Client: A phenylalanine on one of the target's loops stands out at this site. The target is a bacterial DUF1579 domain-containing protein: MLAQTLNPFESESSEQSLEVEAGLKAPKDFDFMIGHWQVKHRRLKKRLENCQEWYEFDGTSSTIKTLGGFGNLEDNLLNLSEAYPEESYRALALRSFNEMTQTWSIWWLDARFPDALETPVTGRFTQGIGLFYANDVLHGQNIKVRFKWISSAKSPRWEQAFSTDDGTTWETNWIMEFSPL

My starting minibinder has 64 residues: MSERERRRMRRRLRAVVDGRSPLAADLRDSLTPDDRELVRLMLAGRITPEQEAALRKLIRYSPF

Computed backbone of the complex, before any changes:
Amino acid sequence: MLAQTLNPFESESSEQSLEVEAGLKAPKDFDFMIGHWQVKHRRLKKRLENCQEWYEFDGTSSTIKTLGGFGNLEDNLLNLSEAYPEESYRALALRSFNEMTQTWSIWWLDARFPDALETPVTGRFTQGIGLFYANDVLHGQNIKVRFKWISSAKSPRWEQAFSTDDGTTWETNWIMEFSPL
Amino acid sequence: MSERERRRMRRRLRAVVDGRSPLAADLRDSLTPDDRELVRLMLAGRITPEQEAALRKLIRYSPF
Repeated sequence: MLAQTLNPFESESSEQSLEVEAGLKAPKDFDFMIGHWQVKHRRLKKRLENCQEWYEFDGTSSTIKTLGGFGNLEDNLLNLSEAYPEESYRALALRSFNEMTQTWSIWWLDARFPDALETPVTGRFTQGIGLFYANDVLHGQNIKVRFKWISSAKSPRWEQAFSTDDGTTWETNWIMEFSPL
Repeated sequence: MSERERRRMRRRLRAVVDGRSPLAADLRDSLTPDDRELVRLMLAGRITPEQEAALRKLIRYSPF
């Protein structure tokens, strides 16, 4: 392994090394999310109707690194109701970094539809704020979807918003507030 | 979707139609006519793959 510093007579410490160097170049943008979290959820009752009413519920989230540090996997429990436990569900967020474009992609897999991996949102962080976008359809209407991540060591925040005017105005419809377990 | 998973989804959707919880009742009352038809087709076992994809978006983006 050490001979992999591209010089055949060099010591072990350098060449082990091609994999370690790749790991050292891994993006740190989502490092704040690695771990286990309590999550406070708010979801807008009606989307794209100027609704001001929200559901609130709790959840958990656990995120681990994968892809040698170039990705991560978050497992969410959305605990919508203690009185109606059948309304609770799990979902995954898989995130992967593309070195060529310097962008992240984020896929959502809802366990209620285990065969249906959602179209990814794509984007990047700037100064601790991550903005990620996709086009989608709801009620037969074209929408743009935005995820916003606000990095924090102690209280990360995530928001989802929709736009029906190609990103000119946005309605936030889902908020997650994280606190350490 | 497996038949077991479809049975679980149909049970969940029947609870929505019947308004069995406050969340279920609010979701029921917020459905458009086209959304109600997707729910009906799933409950009847007559949903196409394209209609199932549309139903999935409805559920994914609802507070349900």

Consultant: That is target Phe113. All structures and binding outcomes here are predicted, not measured.

Client: Would you expect p.Asp26Ser, p.Leu58Phe and p.Arg60Ala together to loosen the binder's hold?

Consultant: Yes, the predicted hold loosens. Binder position 26 loses its hydrogen bond to target Tyr55, and Ala60 cannot reach target Trp108 or Gln160 as arginine does. Either shortened side chain could be responsible.

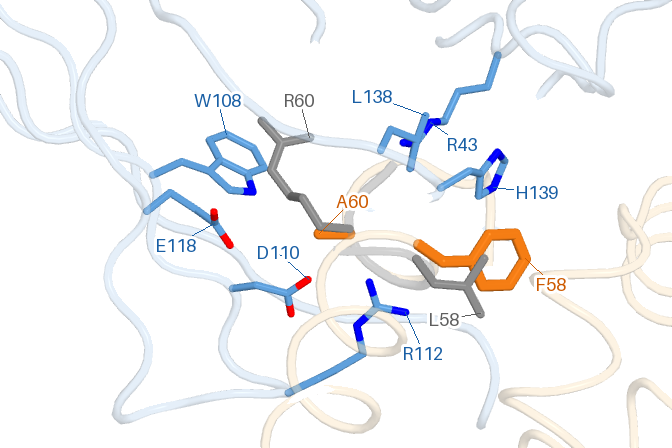
Mutations p.Arg60Ala and p.Leu58Phe, old side chains gray and new orange, with target Arg43, Trp108 and His139 in blue. Each close-up shows one of several predicted models, with close polar atoms joined by dashes; the text follows the consensus of the predictions, so the two can differ.

Client: Is the p.Met1Leu, p.Glu5Tyr, p.Ile59Asp variant predicted to bind more strongly?

Consultant: No, it is predicted to bind far more weakly. Binder residue 1 leaves target Phe113, while Asp59 puts a charge against that ring, probably a poor substitute for hydrophobic isoleucine.

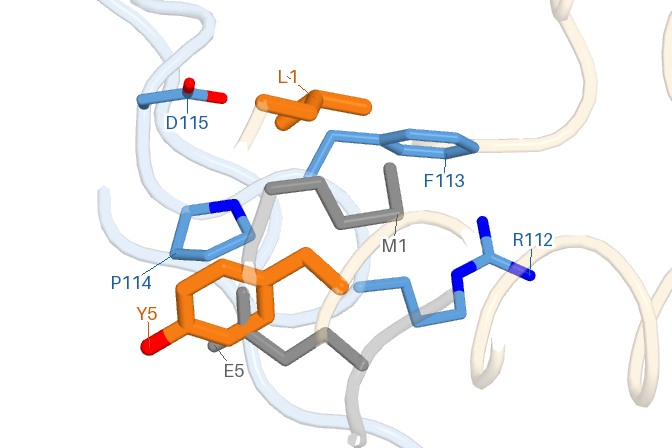
Mutations p.Met1Leu and p.Glu5Tyr with target Phe113, Pro114 and Asp115.

Client: Is p.Phe64Leu an improvement or a regression?

Consultant: Neither; it is modelled on par. Binder Leu64 only grazes the target and loses the backbone hydrogen bond to target Arg112, yet the aromatic ring seems dispensable. The starting design remains the baseline.

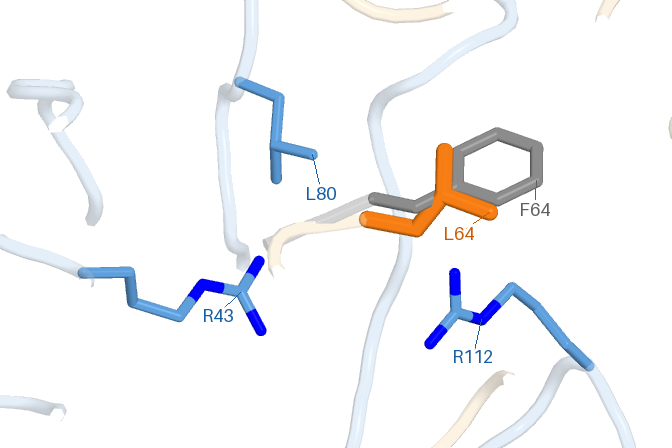
Mutation p.Phe64Leu with target Arg43, Leu80 and Arg112.

Client: Before I order p.Ala24Gly, p.Arg56Leu and p.Leu58Lys, does that combination hurt binding?

Consultant: Yes, predicted binding suffers badly. The variant cannot be placed reliably, so its contacts are unknown. Removing binder Arg56, which lies against target Phe113 and pairs with target Glu118, is one plausible cause.

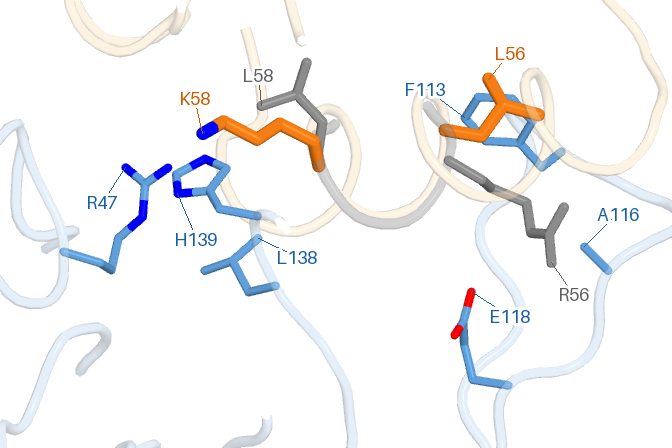
Mutations p.Arg56Leu and p.Leu58Lys, overlaid on the baseline's pose, with target Phe113, Glu118 and His139.

Client: Do p.Glu5Ser, p.Asp18Glu and p.Phe64Leu strengthen the hold?

Consultant: Yes, modelled binding strengthens, and this becomes the baseline. The mutated positions keep their previous contacts or lack of them, leaving the cause unclear. Elsewhere, binder Tyr61 gains contact with target Val145.

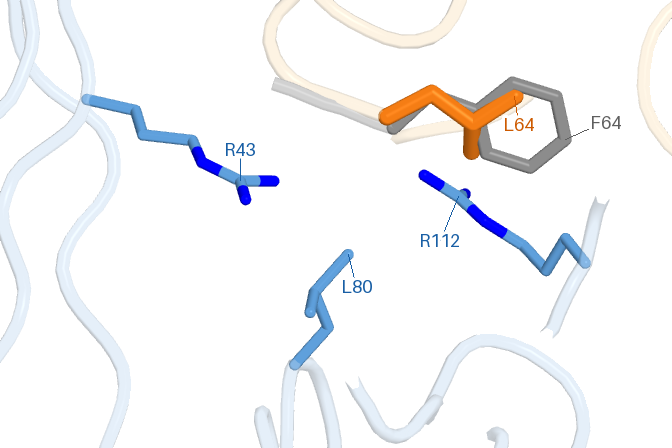
Mutation p.Phe64Leu beside target Arg43, Leu80 and Arg112.

Client: After p.Leu31Met, p.Asp35Glu, p.Leu38Ile and p.Ala54Arg, does binding go down?

Consultant: No, it is predicted to go up, and all four carry forward. Binder Glu35 adds a hydrogen bond to the backbone of target His139, perhaps through its longer reach. The others make no lasting target contact, but could contribute indirectly.

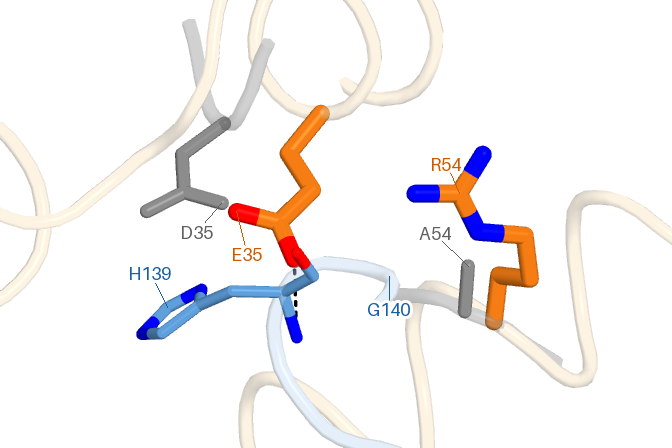
Mutations p.Asp35Glu and p.Ala54Arg with target His139 and Gly140.

Client: Would you expect p.Ser5Trp to loosen the hold?

Consultant: Yes, the computed hold loosens. The tryptophan gains contacts with target Arg112 and Phe113, but binder Met1 and Arg12 lose hydrogen bonds to the target. Its bulk may displace these neighbours.

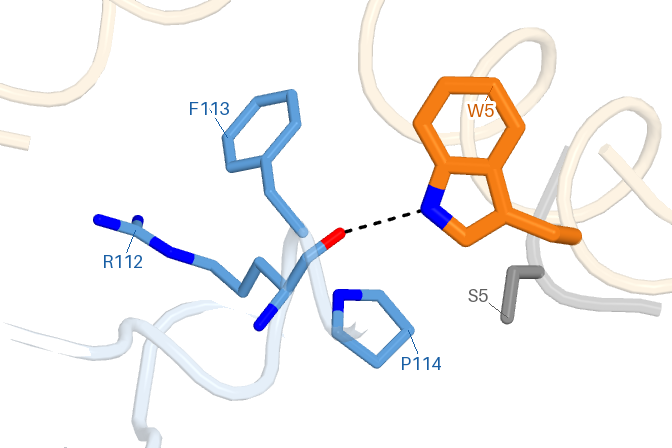
Mutation p.Ser5Trp with target Arg112, Phe113 and Pro114.

Client: Is the p.Met9Trp, p.Pro22Trp, p.Asp26Tyr, p.Arg56Phe variant predicted to bind more strongly?

Consultant: No, predicted binding is weaker. Binder Phe56 keeps arginine's neighbours but cannot form its salt bridge with target Glu118. Binder positions 22 and 26 also stop hydrogen bonding to target Tyr55. The new rings' other contacts apparently fail to compensate.

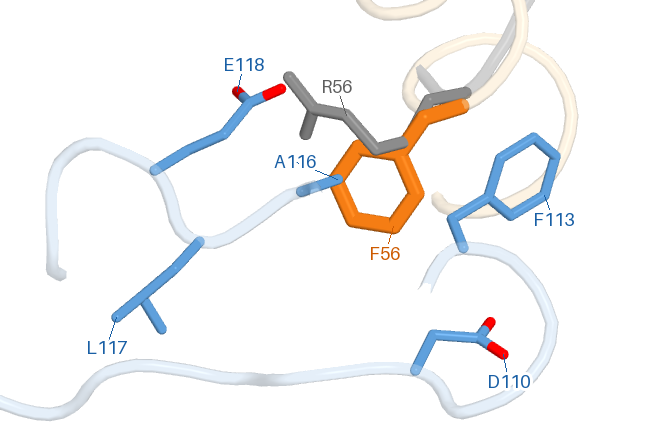
Mutation p.Arg56Phe with target Phe113, Ala116 and Glu118.

Client: Is p.Leu64Lys an improvement or a regression over the baseline?

Consultant: A large predicted regression. The lysine forms a salt bridge with target Glu87, but the backbone hydrogen bond to target Arg112 disappears. A positive charge may sit poorly near target Arg43 and Arg112, where uncharged leucine and phenylalanine both fit.

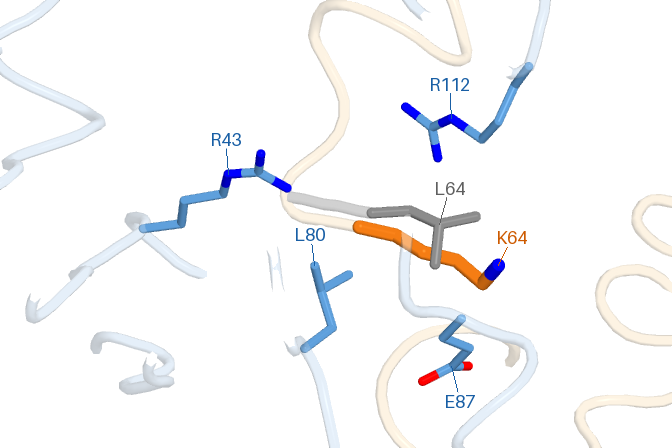
Mutation p.Leu64Lys with target Arg43, Glu87 and Arg112.

Client: Before p.Ile59Leu goes on my order sheet, does it hurt binding?

Consultant: Yes, computed binding suffers greatly. The leucine still meets target Phe113, though binder Leu55 no longer does. The contacts hardly explain so large a drop; isoleucine's branching may simply fit better.

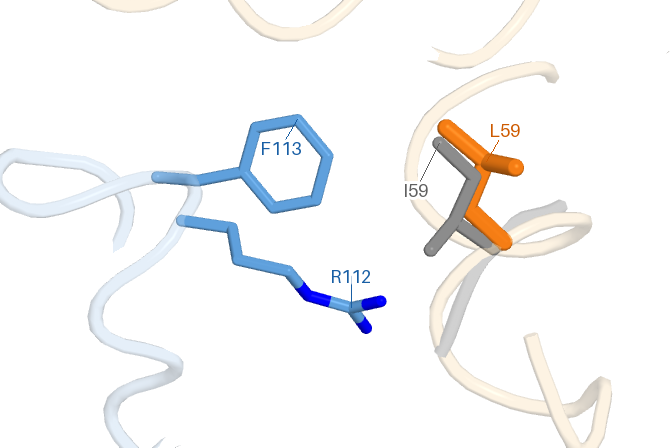
Mutation p.Ile59Leu with target Arg112 and Phe113.

Client: Do p.Arg12Trp, p.Asp26Thr, p.Lys57Arg and p.Tyr61Phe strengthen the hold?

Consultant: No, modelled binding gets weaker. Binder Phe61 keeps the hydrophobic contacts but lacks the hydroxyl to bond with target Asp136. Binder Arg57 pairs with target Asp136 but not Glu118, and binder positions 12 and 26 lose hydrogen bonds. Any of these losses could matter.

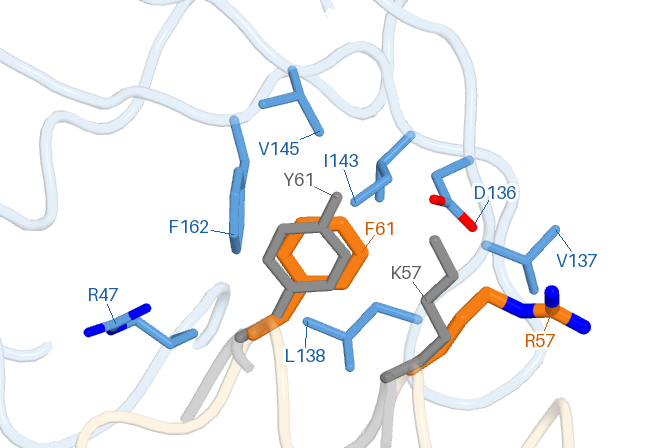
Mutations p.Tyr61Phe and p.Lys57Arg with target Asp136, Leu138 and Phe162.

Client: After p.Leu23Asp, p.Asp26Tyr and p.Glu35Ile, does binding go down?

Consultant: Yes, it is predicted to fall steeply. Binder Asp23 gains a salt bridge with target Arg43, but placing a charge against target Tyr55 and Leu80 is probably costly. The other mutations remove hydrogen bonds to target Tyr55 and His139.

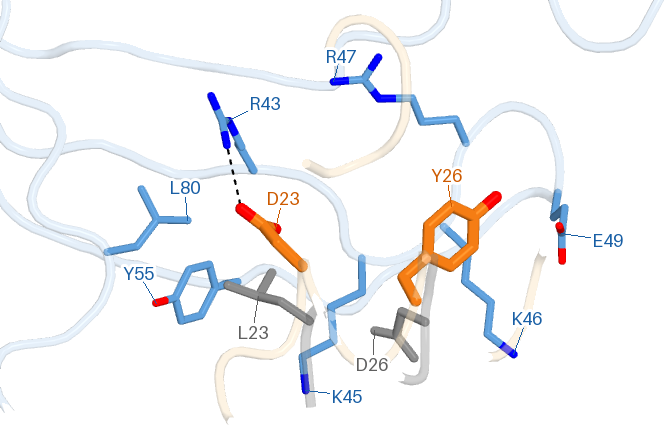
Mutations p.Leu23Asp and p.Asp26Tyr with target Arg43, Tyr55 and Leu80.

Client: Would you expect p.Ser62Gly to loosen the hold?

Consultant: No, the predicted hold tightens, making this the baseline. Glycine keeps serine's backbone hydrogen bond to target Arg47 and adds nothing, so contacts do not explain the gain. Its backbone freedom may ease the bend in the binder's tail.

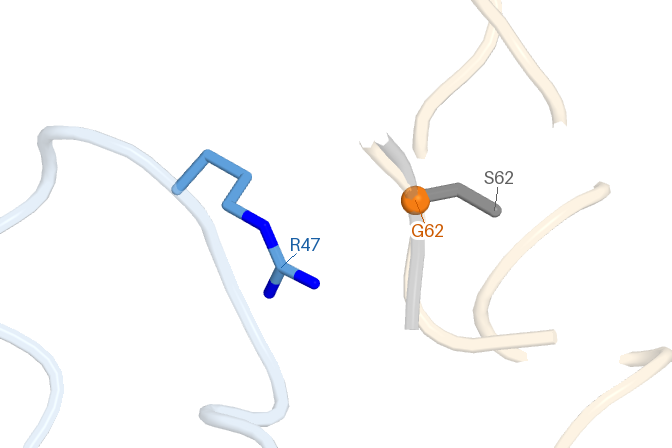
Mutation p.Ser62Gly with target Arg47.

Client: Is the p.Pro63Val variant predicted to bind more strongly?

Consultant: No, predicted binding is much weaker. The valine engages target Arg47 instead of Arg43 and Tyr55, and binder Pro22 and Asp26 lose their hydrogen bonds to that tyrosine. Proline's rigid ring may keep the tail in position.

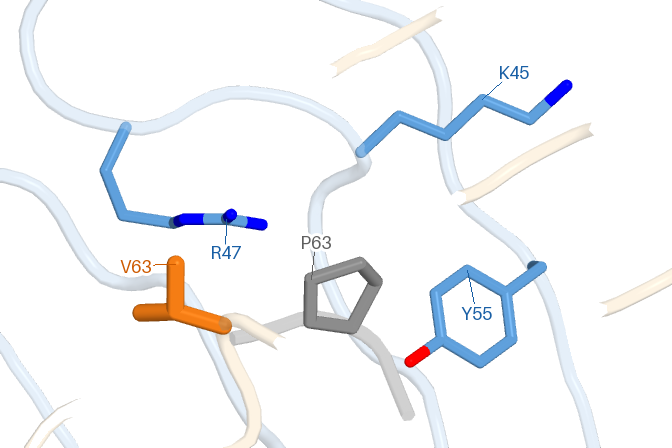
Mutation p.Pro63Val with target Lys45, Arg47 and Tyr55.

Client: Is the p.Arg20Asp, p.Pro22Ile, p.Asp26Val variant an improvement or a regression?

Consultant: A large computed regression. Binder Asp20 loses the backbone hydrogen bond to target Tyr84, and binder Ile22 gives up proline's contacts with target Tyr55 and Tyr84. Binder Val26 touches target Tyr55 without hydrogen bonding. Together, these changes probably loosen the grip on both tyrosines.

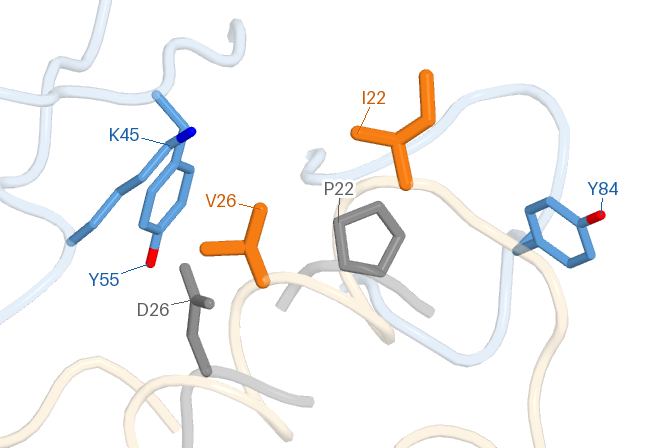
Mutations p.Asp26Val and p.Pro22Ile with target Lys45, Tyr55 and Tyr84.

Client: Which design comes out best?

Consultant: The one carrying p.Glu5Ser, p.Asp18Glu, p.Leu31Met, p.Asp35Glu, p.Leu38Ile, p.Ala54Arg, p.Ser62Gly and p.Phe64Leu. It has a confidently modelled interface and is predicted to bind far better than the start.

Its sequence is: MSERSRRRMRRRLRAVVEGRSPLAADLRDSMTPDEREIVRLMLAGRITPEQEARLRKLIRYGPL

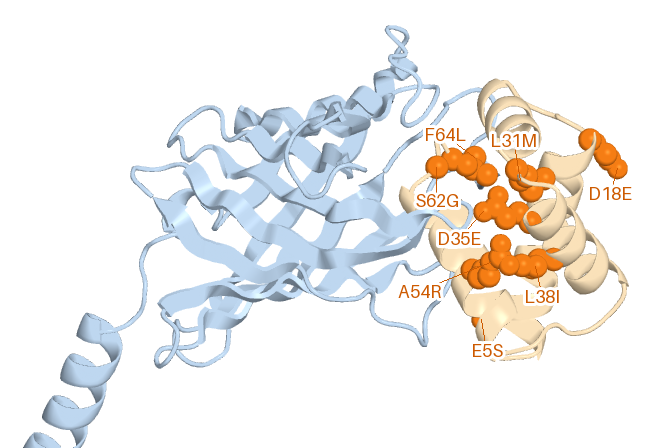
The final complex, target pale blue and binder pale orange, with side chains that differ from the start as orange spheres.

Client: What does this target want from a binder?

Consultant: The clearest evidence comes from single mutations. There, the predictions favor binder Ile59 against target Phe113, a flexible Gly62 followed by a rigid Pro63 in the binder's tail, a hydrophobic residue at 64, and small serine over tryptophan at 5.

Combined mutations support the rest less firmly. The predictions favor binder Pro22, hydrophobic Leu23 and hydrogen-bonding Asp26 around target Tyr55, and binder Glu35 reaching target His139. They also favor the binder's positive Arg56 and Lys57 facing target Glu118 and Asp136, its long Arg60 against target Trp108, and its Tyr61, offering both a ring and a hydroxyl.

They argue against putting charges in place of hydrophobic contact residues, or trading polar contacts for bulk, even when the substitute makes a new salt bridge or hydrogen bond of its own.